# Binder mutations at the interface with a tyrosine-type recombinase/integrase

The target is a tyrosine-type recombinase/integrase.

Target sequence: MTPFTPEQAQVIRSLLTTEKKIRDLALFNVGIDTMLRASDLLTLTMTDVTDHNGDVVNEINIRQKKTNKGHLVALSPETRDSLANWILHSGKNSDDYLWTSIGNRKTRPHLTREQYANLVKQWAYLARLDPKRHSTHSMRRTKSAVIYDKTQNLAACQQLLGHKSIGSTALYLGVDQRKALDLAKRIKI

Starting minibinder sequence: KKEELKEVFKNATEEFKEEGLSARELIEKYNELLFEVVGADEDDDDKVDSYTLLGYQFVQIALQ

This is the structural model for those sequences.
């Protein structure tokens, strides 16, 4: 579950771009930027990520499946561009899951957690990393490590992960969701 | 696993304090210990988040 470094994340993006892996590039970028749990990431729909004009939003308000709590995440301009490109090439409609296999089925299931974990290992291998060290958790922990390194703000990291307090009242009371999100927007991977 | 990890972090922290490590270096050290104790394939996101935040707490302690 080792996080990627910012340098390793950029190598992965470059390789996915060169290989024309349009879905994978968008999935990687959204996963890094949002730090979403696999269950919430993999079940994103077109309705979750587009506005009334069909344009990709800059923030997603999601009801976390495990906690049933509201959670706000942001998309960088680069991530929005890669997601828009995937939407265009895949021909997604309003009720479609974002992350599906490429195929001819009219109703496609979203990628499974196992398929996503295998993709993360493949991306690591492509980038000359050890795939045994990486999992879906590498995706969540990449941006949180950089945010902690630059801010030393545990409460912000907790809010951005959408996690319950780890037993510290100070962490829980120190940062609201909007302040954590604004902080995350300033930190690019 | 959480209590085992906490003990591993606690024991390592005394050594890390004497090494004069940066926050980035400490994050890397605790990430390695986390991987050694837990591995890559834990299924529970809440457990991994808890372990991740615990590591940051010990980084904070080691910097003091």
């Amino acid at each position: 579950m080792t996080p990627f470094t910012p340098e390793q994340a950029q190598v992965i993006r470059s390789l996915l771009t060169t290989e024309k892996k349009i879905r994978d590039l968008a999935l990687f970028n959204v996963g890094i930027d949002t730090m979403l749990r696999a269950s919430d990431l993999l079940t994103l729909t077109m309705t979750d990520v587009t506005d009334h004009n069909g344009d990709v939003v800059n923030e997603i308000n999601i009801r976390q499946k495990k906690t049933n709590k509201g959670h706000l995440v942001a998309l960088s301009p680069e991530t929005r561009d890669s997601l828009a490109n995937w939407i265009l090439h895949s021909g997604k409609n309003s009720d479609d899951y974002l992350w599906t296999s490429i195929g001819n089925r009219k109703t496609r299931p979203h990628l499974t957690r196992e398929q996503y974990a295998n993709l993360v290992k493949q991306w690591a291998y492509l980038a000359r990393l050890d795939p045994k060290r990486h999992s879906t958790h590498s995706m969540r922990r990449t941006k949180s490590a950089v945010i902690y390194d630059k801010t030393q703000n545990l409460a912000a990291c907790q809010q951005l992960l959408g996690h319950k307090s780890i037993g510290s009242t100070a962490l829980y009371l120190g940062v609201d969701q909007r302040k954590a999100l604004d902080l995350a927007k300033r930190i690019k991977i | 696993k959480k209590e085992e990890l906490k003990e591993v972090f606690k024991n390592a922290t005394e050594e890390f304090k004497e090494e004069g490590l940066s926050a980035r270096e400490l994050i890397e050290k605790y990430n390695e210990l986390l991987f050694e104790v837990v591995g890559a394939d834990e299924d529970d996101d809440d457990k991994v988040d808890s372990y991740t935040l615990l590591g940051y707490q010990f980084v904070q302690i080691a910097l003091q």

All structures here are computed, and every statement about binding is a prediction drawn from a modelled interface, not a measurement.

## The binder's second and third helices

The mutation N31I makes predicted affinity fall sharply. Asn31, in the binder's second helix, rests against target Pro3 and hydrogen-bonds to Arg141. Isoleucine cannot accept that bond and would put hydrocarbon beside a charged group, which may explain why the variant has no reliable modelled position on the target.

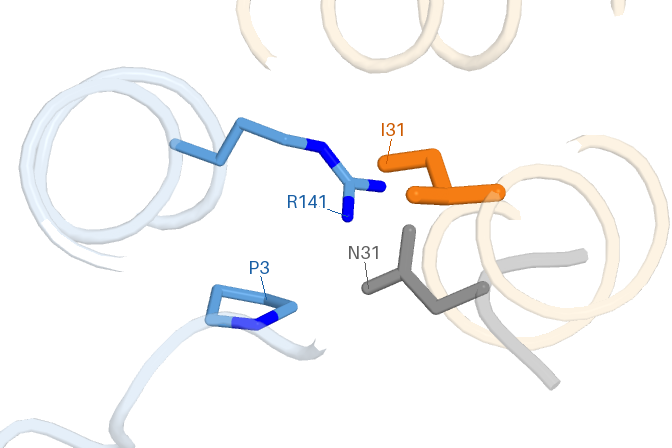
N31I laid onto the earlier design's pose near Pro3 and Arg141, with the old side chain gray, the new one orange and target residues blue. Throughout, dashed lines are the polar contacts of just the one model drawn; the text follows the consensus of the predictions, so the two can differ.

With A40M and Y56Q together, predicted affinity also falls steeply, and the binder cannot be placed with confidence. Ala40, in the binder's loop, only grazes the target. Tyr56, in the third helix, lies against target Ser144, Ala145, Tyr148, Leu154 and Cys157 and hydrogen-bonds to the first three. Losing its ring is the likelier cause, although the mutations are not separated.

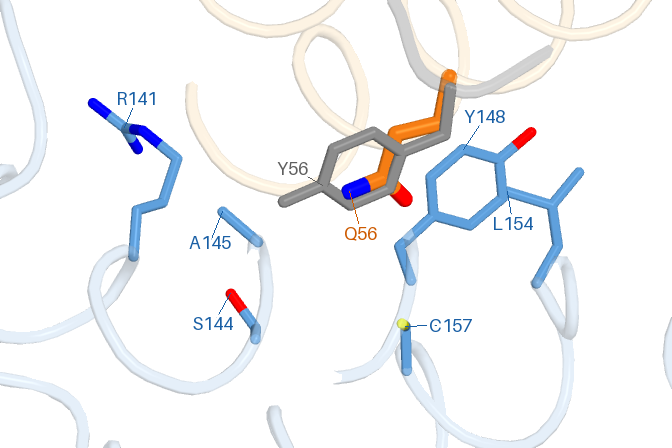
Y56Q with target Ser144, Ala145, Tyr148, Leu154 and Cys157.

Combining F35E with S50Q lowers predicted affinity. Phe35 lies against target Arg133, whereas Glu35 forms a salt bridge with it and a hydrogen bond to Thr2. Gln50, replacing a serine that brushes target His163, finds no stable partner. Meanwhile, binder Glu32 loses its own bridge to Arg133, and Leu34 and Val38 leave target Met1. The new polar contacts appear not to repay these losses.

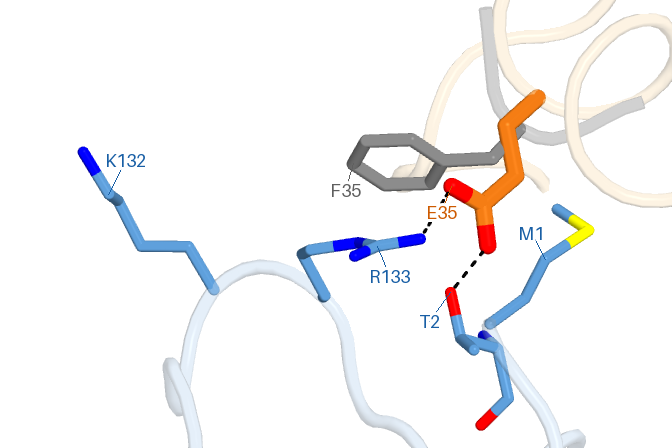
F35E with target Met1, Thr2, Lys132 and Arg133.

For N31D with Q57W, predicted affinity rises. Asp31 keeps the contact with target Pro3 and turns the hydrogen bond to Arg141 into a salt bridge. Trp57, in the third helix, rests on target Leu154, while the former glutamine also reached Ile166. The charge pairing fits the earlier loss with isoleucine, but either mutation could contribute. This variant becomes the parent sequence.

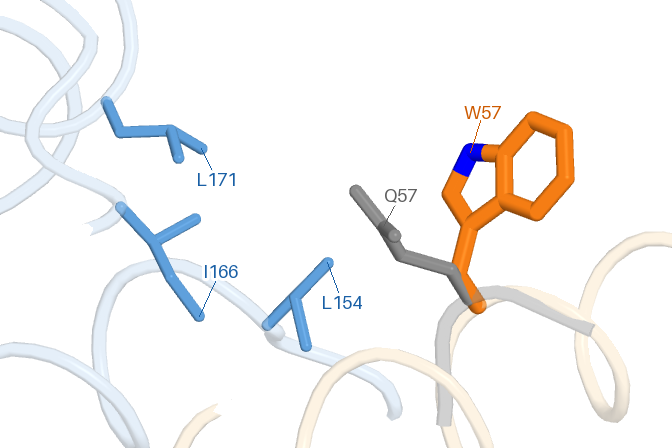
Q57W with target Leu154, Ile166 and Leu171.

## The binder's loop and the edge near target Gln152

Adding A23T and A40N raises predicted affinity. In the second helix, Ala23 is only marginally in contact, but Thr23 lies against target Tyr148 and Asp149 and hydrogen-bonds to Gln152. In the loop, Ala40 of this parent touches target Arg133 and makes a backbone hydrogen bond to Ser135. Asn40 instead bonds to the backbone of Met1, Lys132 and His134, although neighbouring binder Asp41 loses a salt bridge to Lys121. Both small polar side chains find partners, so the gain cannot be assigned to one. Both enter the parent sequence.

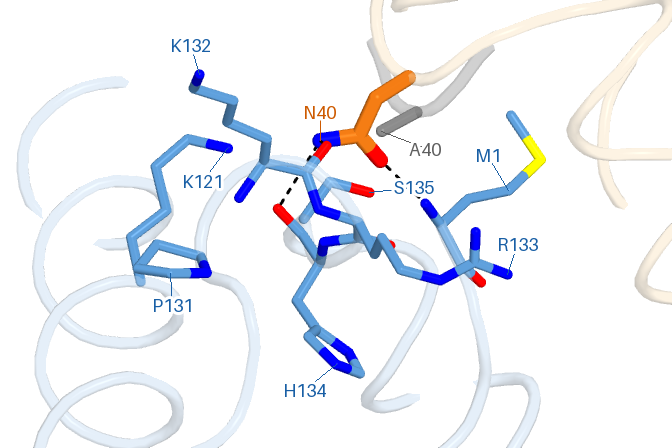
A40N with target Met1, Lys132, Arg133, His134 and Ser135.

R24K leaves predicted affinity essentially unchanged. Arginine and lysine at this second-helix position make the same backbone hydrogen bond to target Asp149 and carry the same charge, which probably makes them interchangeable. The parent keeps Arg24.

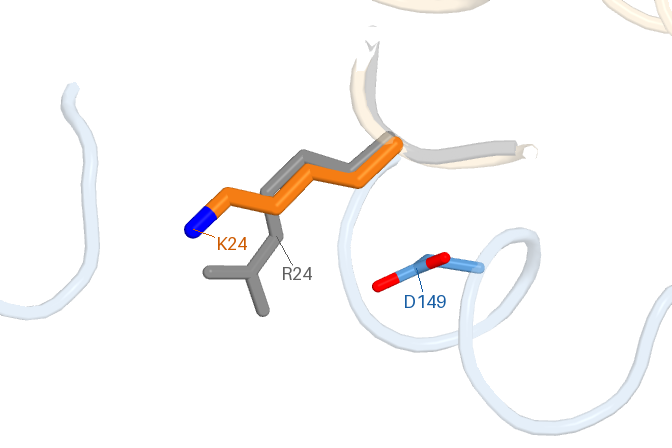
R24K beside target Asp149.

Predicted affinity also holds steady with L63I. Near the end of the third helix, either side chain only skims target Gln152. A hydrogen bond appears between binder Gln60 and target Tyr148 without evident benefit, and Leu63 stays.

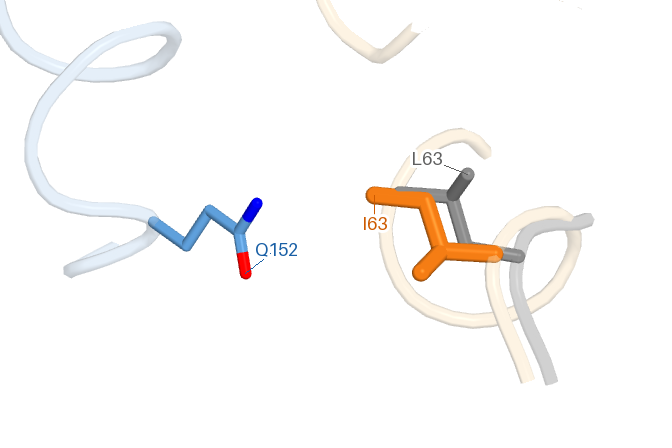
L63I beside target Gln152.

## The target surface around Tyr148 and Leu154

The pair L53I and Q60R makes little difference to predicted affinity. Leu53, in the third helix, sits against target Leu154, Cys157, Gln158 and Leu161. Isoleucine preserves these contacts and adds Ile166, as suits a similar hydrophobic side chain. Arg60, like the glutamine before it, hardly reaches the target. Neither mutation is retained.

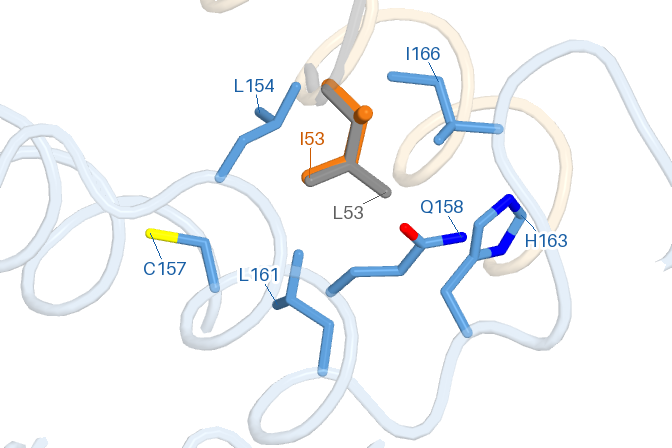
L53I with target Leu154, Cys157, Gln158, Leu161 and Ile166.

When I27K accompanies Q60S, predicted affinity falls sharply. Ile27, in the second helix, lies against target Tyr148 and Asp149. Lys27 touches Ala145 and Asp149 but leaves the tyrosine and forms no salt bridge, while binder Arg24 loses its hydrogen bond to Asp149. Ser60 remains peripheral, so lost hydrophobic packing at position 27 is the more plausible explanation, though it is not tested alone.

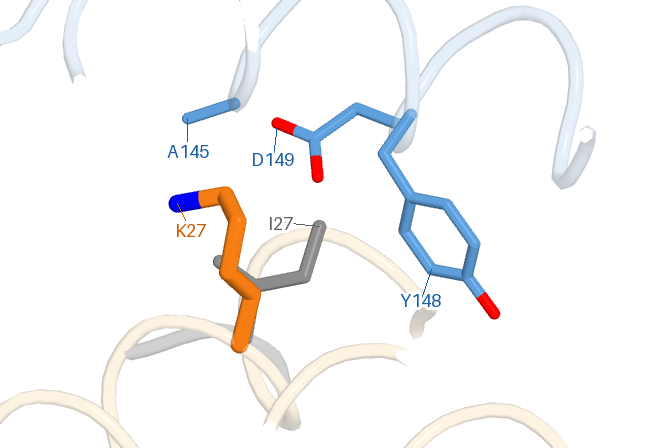
I27K with target Ala145, Tyr148 and Asp149.

L53K lowers predicted affinity. Lysine keeps the leucine's contacts with target Leu154 and Gln158 but gives up Cys157 and Leu161. Binder Asp49 also loses its salt bridge to target Arg37, though Glu42 gains one to Arg113. Together with the tolerated isoleucine, this suggests that the patch prefers a branched nonpolar side chain to a charged one.

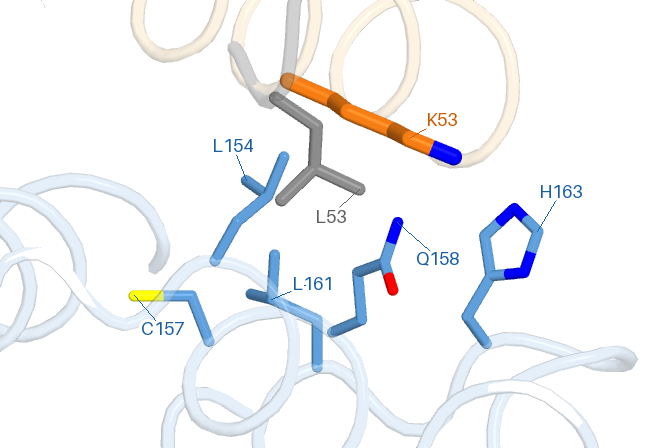
L53K with target Leu154, Cys157, Gln158, Leu161 and His163.

## Target Arg133, Tyr148 and Arg37

A large fall in predicted affinity follows R24Q with F35K. Gln24 loses the backbone hydrogen bond to target Asp149, and Lys35 puts a positive charge near Arg133, where the phenylalanine ring lay. Binder Ile27, Asp31 and Asn40 each lose packing as well. Repulsion is a reasonable suspect, but removing the charge at position 24 may also matter.

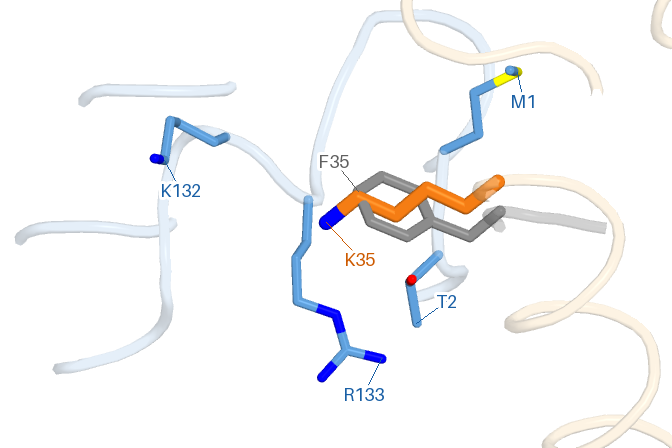
F35K with target Met1, Thr2, Lys132 and Arg133.

With Q60G, predicted affinity rises. Glutamine and glycine at this third-helix position both make only glancing contact with target Tyr148, and the contacts do not explain the gain. Gly60 joins the parent sequence.

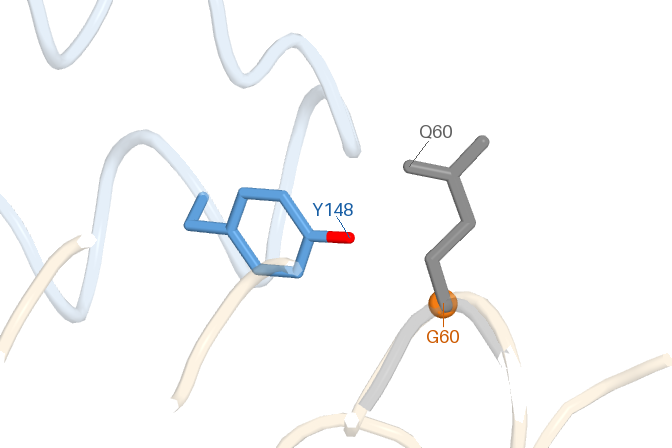
Q60G beside target Tyr148.

N40W makes predicted affinity fall. Tryptophan still lies against target Lys132 and Arg133, but the asparagine's hydrogen bonds to the backbone of Met1, Lys132 and His134 disappear. Binder Asp31 also separates from Pro3, and Phe35 from Arg133. This loop site seems better served by a compact amide than by a bulky ring.

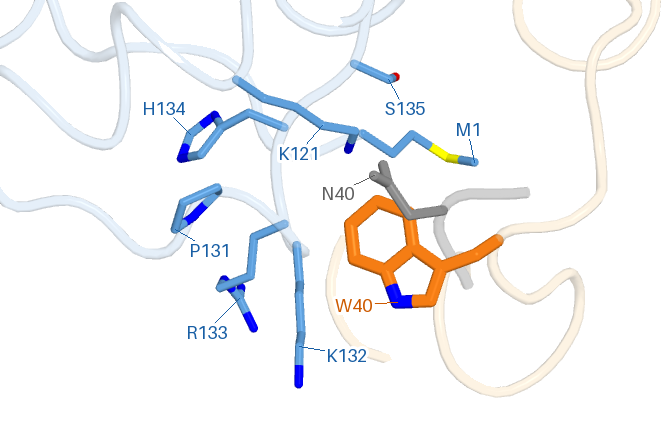
N40W with target Met1, Lys132, Arg133 and His134.

For T23P with Y56E, predicted affinity falls steeply, and no dependable binding arrangement emerges. Proline removes the hydroxyl that bonds to target Gln152 and may disturb the second helix. Glutamate replaces the ring of Tyr56 with a charge facing a largely nonpolar surface. Both variants lacking Tyr56 lose a defined position on the target, which points to its importance, although each carries a second mutation.

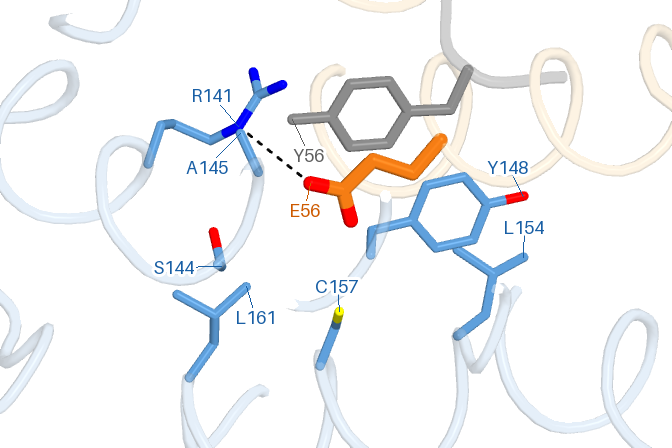
Y56E with target Arg141, Ser144, Ala145, Tyr148, Leu154 and Cys157.

F35L with D45E leaves predicted affinity about level. Leu35 lies against target Arg133 as phenylalanine does. At the start of the third helix, Glu45 keeps the aspartate's contact with target Arg37 and its salt bridge to Arg113, while exchanging a hydrogen bond to His137 for one to the Ala38 backbone. Each mutation preserves its position's chemistry, and neither is carried forward.

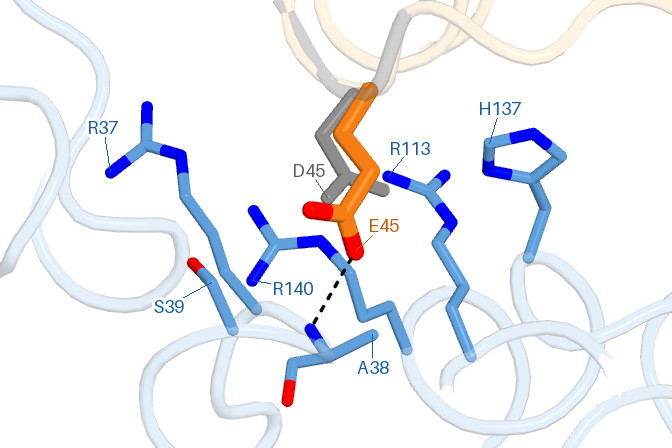
D45E with target Arg37, Ala38, Arg113 and His137.

## The interface as a whole

The best design carries A23T, N31D, A40N, Q57W and Q60G. Its predicted affinity is far above that of the starting binder, and its interface is modelled with confidence.

Best sequence: KKEELKEVFKNATEEFKEEGLSTRELIEKYDELLFEVVGNDEDDDDKVDSYTLLGYWFVGIALQ

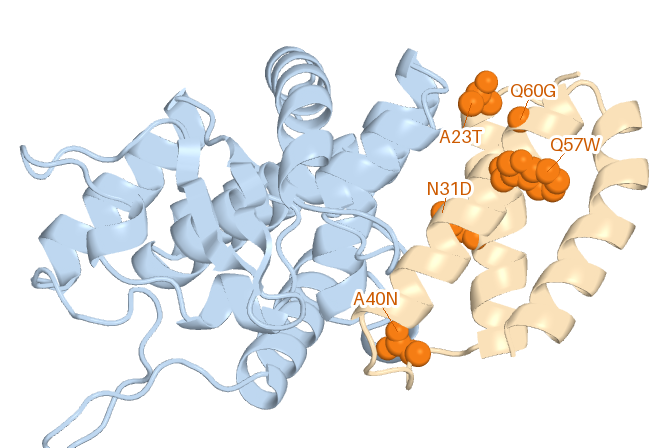
The whole final complex, with the target pale blue, the binder pale orange and side chains that differ from the start as orange spheres.

The predictions favor a hydrophobic core on the target surface from Ser144 to Leu161, supplied by binder Tyr56, leucine or isoleucine at 53, and Ile27 against target Tyr148. Trp57 borders this core, though its own contribution is unresolved. Around it, they favor acidic binder residues facing the target's basic ones: Asp31 at Arg141, and aspartate or glutamate at 45 beside Arg113. Binder Glu32, Asp44, Asp46 and Asp49 also form salt bridges, but are never varied.

Elsewhere on the binder, the predictions favor small hydrogen-bonding side chains at 23 and 40, a nonpolar residue at 35, arginine or lysine at 24 and, for unclear reasons, glycine at 60. They argue against isoleucine at 31, tryptophan at 40 and lysine at 53. On the less direct evidence of paired mutations, they also discourage either charge at 35, lysine at 27 and the loss of Tyr56.